# Side-chain replacements in a minibinder designed against an L,D-transpeptidase

The target was a bacterial L,D-transpeptidase, from an enzyme family known for cross-linking cell-wall peptidoglycan.

Target sequence: MKRIEISILNQSLEFADHSKSKTYKVSTSRFGPGEEKDSHRTPRGKHIIRAKIGEGEPYGMIFKGRRPTGQIYNDEVNSNSEDWILTRILWLSGKELGKNRLGNVDTMQRYIYIHGVPDHYDLGSPRSIGCINMFNSDILDLFDQVEVGTEVYIN

Starting binder sequence: NPGDEGLSEEEKQEKQQAKQKFQQLQQQYNQLMNQLKKDGKASSADAQKLEELYGDLQVAVAENAHKEKDFKDPEYARLYNEYEALVEKIKAQQ

Predicted structure:
């Protein structure tokens, strides 16, 4: 059974599939854990991958509004002051009604993703405004191994 | 179908599957909205079902967005735009 466990304390993402496991460095919200709308916090608890976006797109594809823009991120022309969403998107949905699903505590409707970021970013400490940031090569590796419905536990 | 010119068999199937999925979601949404109009107000169960359908539609739109870039097929572009407009309509009602 495939599963993902994200540790906010450790800034890590562990993927497990039967006897295989692999741990990736991530960054979660610099504001810490939290489930509420507009908190800019990373929501906790049981989730699933609700959608996989970006299949077939090249490394570094820039996404806006969950759509590929057709442009590849480039350090020389793209600003470091923006919140970039690159390469792949795993869109999360909560599984715990009233904690991270529906109403003002809905992970999906807060647009919380696991996604790629510019390669020069230093991950491993809280830096985002809610999403889970991964290196582009890491999210490509993870994306190819997971399915819609894969369980994701954030603690 | 003129919209299929130049598409591989895999691309033709993906386009048809997207059309069927969007039509199914639109039909489910319309049925629920008609039922809510007849009842005069939404129950908590009806509100939850509407939010679930909205999420399903959002996902369907997002899963097809990366294919939009090729706009080689005007019918596919129109299909995508119609359902994106439905997403915006539902969002405005919330």
């Amino acid at each position: 059974m495939k599963r993902i466990e994200i540790s906010i304390l450790n800034q890590s993402l562990e993927f497990a599939d039967h006897s295989k496991s692999k741990t990736y460095k991530v960054s979660t919200s610099r504001f810490g854990p939290g489930e509420e709308k507009d908190s800019h916090r990373t929501p906790r608890g049981k989730h699933i991958i609700r959608a996989k976006i970006g299949e077939g797109e090249p490394y570094g594809m820039i996404f806006k509004g969950r759509r590929p823009t057709g442009q590849i991120y480039n350090d020389e022309v793209n600003s470091n002051s923006e919140d970039w969403i690159l390469t792949r998107i795993l869109w999360l949905s909560g599984k715990e009604l009233g904690k991270n699903r529906l109403g003002n505590v809905d992970t999906m409707q807060r647009y919380i993703y696991i996604h790629g970021v510019p390669d020069h970013y230093d991950l491993g400490s809280p830096r985002s405004i809610g999403c889970i940031n991964m290196f582009n090569s890491d999210i490509l590796d993870l994306f190819d191994q997971v399915e819609v419905g894969t369980e994701v536990y954030i603690n | 179908n003129p919209g299929d010119e130049g598409l591989s068999e895999e691309e033709k199937q993906e386009k048809q599957q997207a059309k069927q999925k969007f039509q199914q979601l639109q039909q489910q949404y319309n049925q629920l909205m008609n039922q809510l109009k007849k009842d005069g107000k939404a129950s908590s169960a009806d509100a939850q079902k509407l939010e679930e359908l909205y999420g399903d539609l959002q996902v369907a739109v997002a899963e097809n967005a990366h294919k939009e870039k090729d706009f080689k097929d005007p019918e596919y572009a129109r299909l995508y735009n119609e359902y994106e407009a439905l997403v915006e309509k539902i969002k405005a009602q919330q």

The site comprised strand residues Arg50, Ala51, Ile53 and Trp91, helical residues Met108 and Gln109, and loop residues Arg66, Arg67, Leu97, Arg101, Leu102, Gly103, Asp106 and Tyr111. The 94-residue binder initially faced it mainly through helix 2. Every structure and every gain, loss or neutral effect below was computed, not measured.

Each variant carried two replacements in the binder and was compared with the current lead, initially the starting design.

## Helix 2 and its flanking helices

The predicted outcome of changing valine 59 to tryptophan and tyrosine 80 to glutamate was a large loss. Val59 had packed against target Arg50 and Ala51, while Tyr80, in helix 3, had hydrogen-bonded to target Arg67. The variant could not be placed reliably on the target. The indole may have been too bulky, although the loss of the tyrosine could also have contributed.

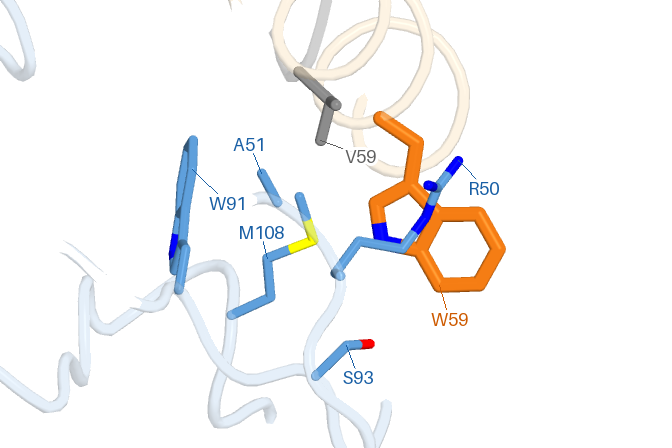
Binder valine 59 to tryptophan near target Arg50, Ala51 and Trp91, with the old side chain gray, the new one orange and target residues blue. In every panel, a dashed line is a polar contact in that particular model; some don't hold up in repeat predictions, and the text doesn't count them.

Relative to the current lead, lysine 37 to isoleucine with glutamate 52 to aspartate strengthened the modelled association. Lys37, in helix 1, had lacked a stable contact, whereas Ile37 rested on target Gly103. Glu52 had only grazed target Arg101, but Asp52 formed a salt bridge with it and a backbone-mediated hydrogen bond with target Arg50. Binder Glu51 also paired with Arg101, while binder Lys69 and Glu84 lost their salt bridges. Both replacements were carried forward, their separate contributions unresolved.

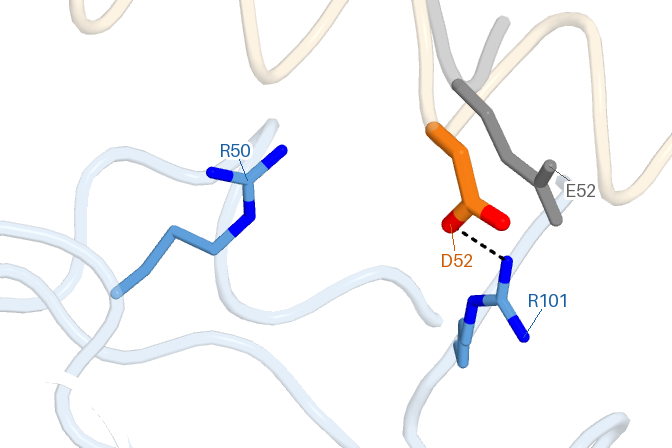
Binder glutamate 52 to aspartate, with target Arg50 and Arg101.

## The Leu102 loop and the surface around Trp91

The next variant combined glutamine 48 to lysine with glutamate 51 to aspartate, and was predicted to hurt binding greatly. Gln48 had lain against target Leu97 and Leu102, but Lys48 found no lasting partner. Asp51 formed salt bridges with target Lys95 and Arg101 but lacked the glutamate's packing on Leu102, and the binder shifted. Charge pairing alone apparently could not compensate.

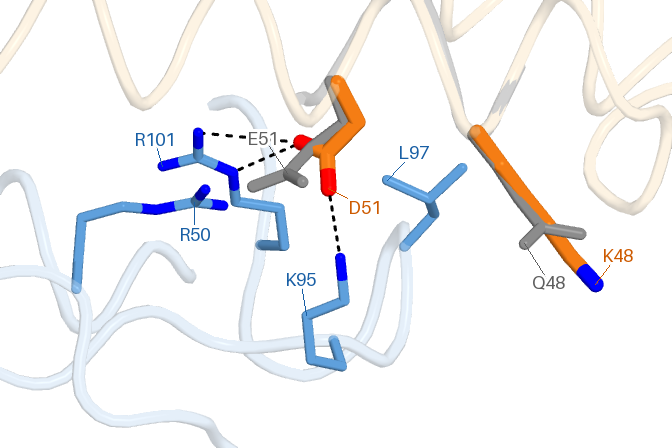
Binder glutamate 51 to aspartate and glutamine 48 to lysine near target Lys95, Leu97 and Arg101, with the old binder superimposed on the new pose.

For glutamine 58 to leucine with alanine 65 to glutamine, the computed result was a large loss. Gln58 had packed on target Trp91 and hydrogen-bonded to target Gln109, and Ala65 had sat against target Arg67. No dependable binding mode emerged. Leucine cannot supply a side-chain hydrogen bond, and glutamine needs more room than alanine, so either could have been responsible.

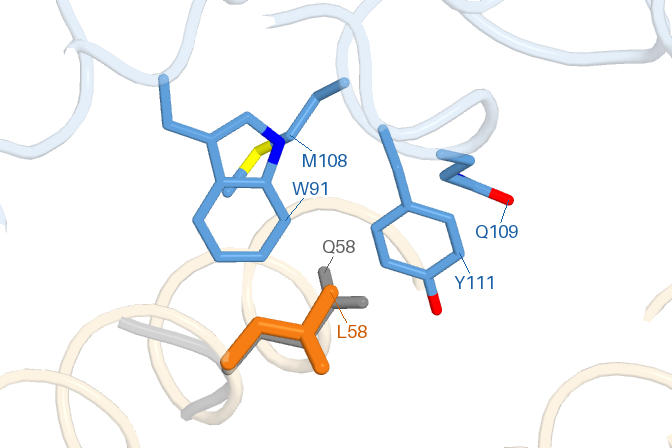
Binder glutamine 58 to leucine, with target Trp91, Met108, Gln109 and Tyr111.

Changing glycine 55 to isoleucine and histidine 66 to tyrosine greatly weakened the predicted association. Ile55 packed on target Arg50, Trp91 and Met108, where glycine had made little contact, and Tyr66, like the histidine, only brushed target Pro68. Binder Asp52 lost its hydrogen bond to Arg50, and binder Gln48 left target Leu97. The branched isoleucine may have disturbed the fit, but these contacts did not clearly explain so large an effect.

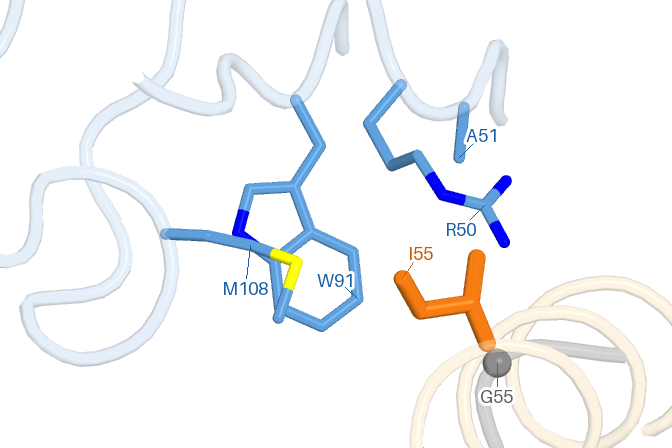
Binder glycine 55 to isoleucine near target Arg50, Trp91 and Met108, with the old binder superimposed on the new pose.

Glutamine 48 to lysine, now paired with alanine 65 to glycine, was expected to hurt binding. Neither new residue held a persistent contact, so the interactions of Gln48 with the target's Leu102 loop and of Ala65 with target Arg67 disappeared. The binder shifted again, bringing helix 1 against target Leu102 and Gln109 while binder Glu51 lost its packing on Leu102.

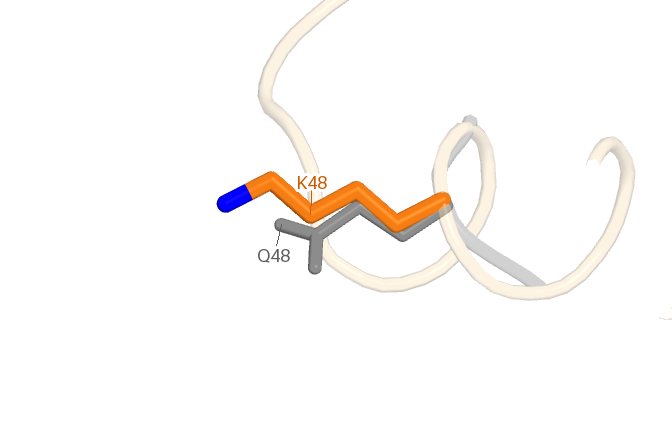
Binder glutamine 48 to lysine, with the old binder superimposed on the new pose and no target residue near enough to draw.

The modelled outcome of methionine 33 to leucine with valine 59 to phenylalanine was a large loss. Met33 had just reached target Leu102, and Val59 had packed on target Ala51. The complex could not be modelled with confidence. Both variants with an aromatic residue at position 59 had now behaved this way, suggesting limited room, although neither isolated that replacement.

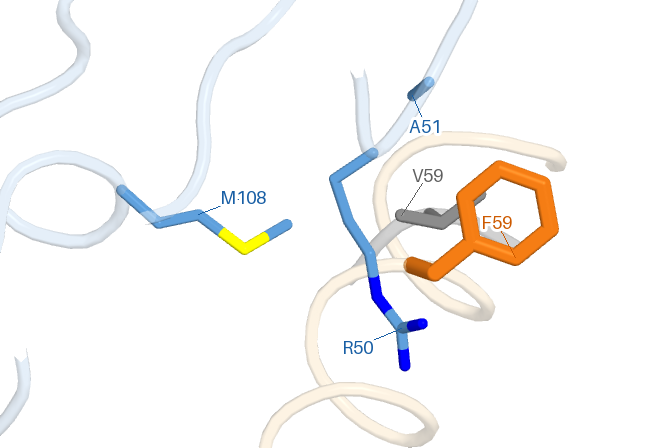
Binder valine 59 to phenylalanine, with target Arg50, Ala51 and Met108.

Glycine 55 to glutamine with glutamine 58 to methionine left the predicted association essentially unaltered. Gln55 hydrogen-bonded to target Arg50 and packed on target Met108. Met58 gave up the hydrogen bond to target Gln109 but spread across Trp91, Met108, Gln109 and Tyr111. The binder shifted, and its Asp52 lost the salt bridge to target Arg101. Gains and losses may have cancelled, and the current lead was retained.

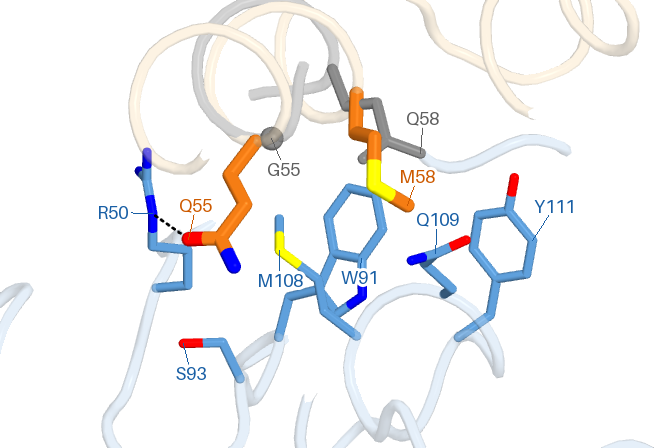
Binder glutamine 58 to methionine and glycine 55 to glutamine, with target Arg50, Trp91, Met108, Gln109 and Tyr111.

Methionine 33 to asparagine, together with glutamine 58 to tyrosine, was predicted to impair binding severely. No reliable pose was obtained. A rigid ring may have fitted poorly beside target Trp91, where flexible glutamine and methionine had been accommodated. Alternatively, asparagine, which is polar and a weak helix former, may have unsettled helix 1 near target Leu102.

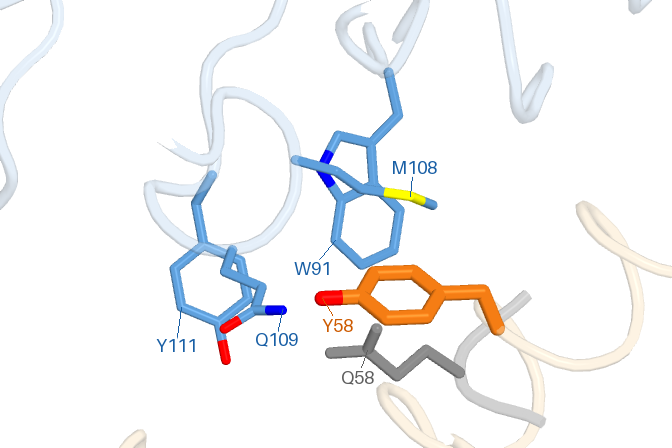
Binder glutamine 58 to tyrosine, with target Trp91, Met108, Gln109 and Tyr111.

## The margins of the interface

With glutamine 48 to leucine and alanine 65 to glycine, the computed outcome was neutral, and neither replacement was kept. Leu48 preserved packing on target Leu102, though not the contacts with Leu97 and Arg101, while Gly65 only skimmed target Arg67. This variant differed from the Lys48/Gly65 variant solely at position 48, implicating lysine in that earlier loss. A positive charge plausibly suited this patch of leucines and arginine poorly.

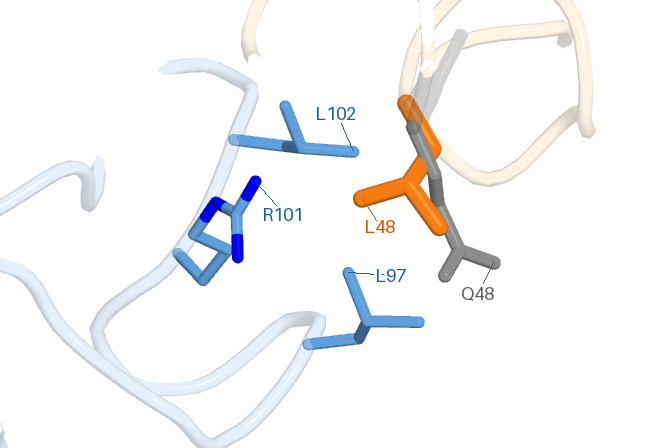
Binder glutamine 48 to leucine, with target Leu97, Arg101 and Leu102.

Isoleucine 37 to histidine with aspartate 70 to glutamate weakened the modelled association. His37 did not maintain the isoleucine's packing on target Gly103, and Glu70, in a binder loop, lost the aspartate's faint contact with target Arg67. The salt bridge between binder Glu51 and target Arg101 also disappeared, so part of the cost may have been indirect.

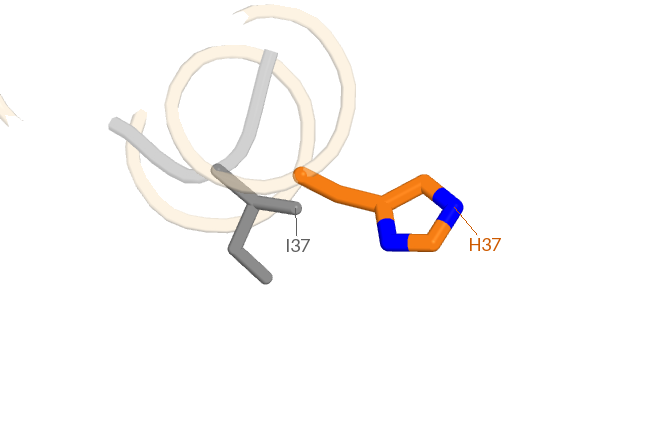
Binder isoleucine 37 to histidine, with the old binder superimposed on the new pose and no target residue within drawing range.

## Helix 2 and the target's arginines

Glutamate 51 to lysine with alanine 62 to glutamate was expected to hurt binding greatly. Glu51 had paired with target Arg101, despite lying near the like-charged target Asp106, and Ala62 had packed on target Ile53. The variant had no trustworthy pose. Lysine may have been repelled by Arg101, and glutamate may have placed a charge against a nonpolar surface.

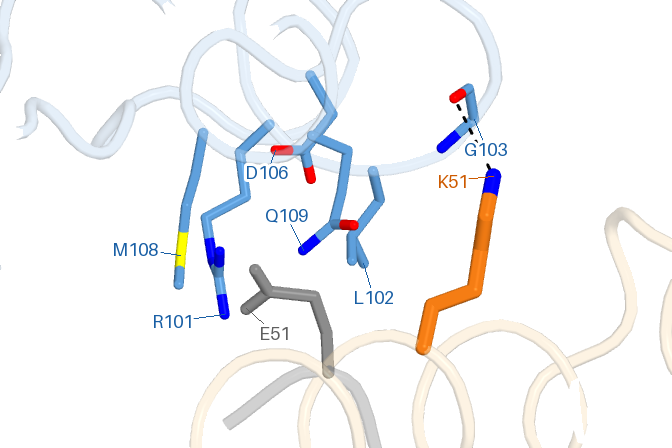
Binder glutamate 51 to lysine, with target Arg101, Leu102 and Asp106.

The predicted outcome of glutamine 48 to valine with glutamine 58 to lysine was a loss. Val48 still packed on target Leu97 and Leu102 but lacked the backbone-mediated hydrogen bond to Arg101. Lys58 retained contact with target Trp91 and hydrogen-bonded to Gln109 and Tyr111, while binder Glu51 gained a salt bridge with target Arg50. These largely preserved contacts did not account for the decline.

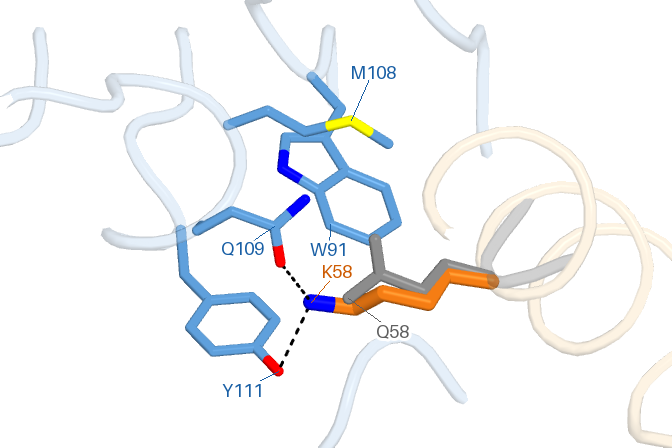
Binder glutamine 58 to lysine, with target Trp91, Met108, Gln109 and Tyr111.

Tyrosine 54 to arginine with alanine 65 to arginine sharply weakened the computed association. Arg54 kept the tyrosine's packing on target Gln109 and added a hydrogen bond, but Arg65 brought a positive charge close to target Arg67. The binder shifted, and its Glu51 lost the salt bridge to target Arg101. Repulsion on this arginine-rich surface was a plausible cause.

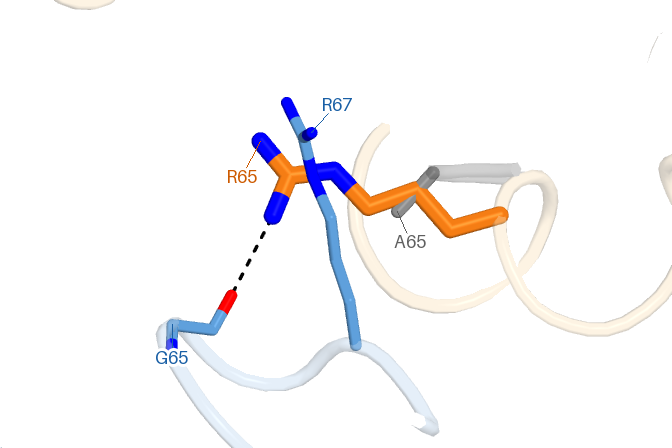
Binder alanine 65 to arginine, with target Gly65 and Arg67.

Aspartate 52 to glutamate with glycine 55 to glutamine was predicted to help binding. The restored Glu52 kept the backbone-mediated hydrogen bond to target Arg50 but not the salt bridge to Arg101. Gln55 added a hydrogen bond to Arg50 and packed on target Met108, both of which glycine had only grazed. Binder Met33 settled on target Leu102, while binder Ile37, Gln48 and Tyr54 lost packing contacts. Gln55 had been neutral alongside Met58 and Asp52, so its effect may depend on its neighbors. Both replacements were kept.

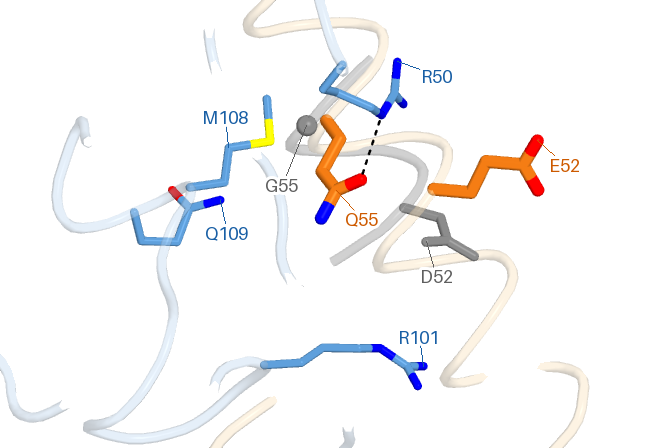
Binder glycine 55 to glutamine and aspartate 52 to glutamate, with target Arg50, Arg101, Met108 and Gln109.

## The resulting interface

This last variant was the best overall, with a confidently modelled interface and far better predicted binding than the starting design. Its only net replacements were lysine 37 to isoleucine and glycine 55 to glutamine. Ile37 no longer packed on the target, leaving its contribution uncertain.

Final binder sequence: NPGDEGLSEEEKQEKQQAKQKFQQLQQQYNQLMNQLIKDGKASSADAQKLEELYQDLQVAVAENAHKEKDFKDPEYARLYNEYEALVEKIKAQQ

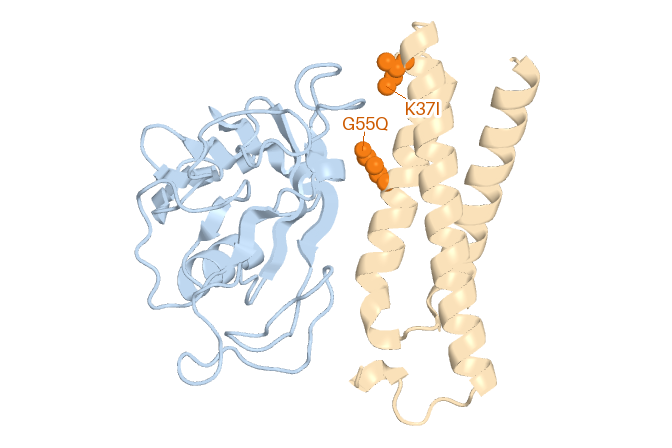
The final complex, with the target pale blue, the binder pale orange and side chains that differ from the start shown as orange spheres.

The predictions favored an interface carried by helix 2, with acidic residues facing the target's arginines: Glu51 paired with Arg101 while packing on Leu102, and Asp56 paired with Arg50. They favored long, uncharged, polar side chains in the middle, with binder Gln55 reaching target Arg50 and Met108, and binder Gln58 reaching target Trp91 and Gln109. Small nonpolar residues suited binder positions 59, 62 and 65, opposite target Ala51, Arg66 and Arg67, while binder Met33 covered target Leu102.

The clearest replacement to avoid was lysine at binder position 48. More tentatively, since replacements came in pairs, the predictions disfavored aromatic rings at 58 or 59, branched hydrophobic residues at 55 or 58, an acid at 62, and positive charge at 51 or 65.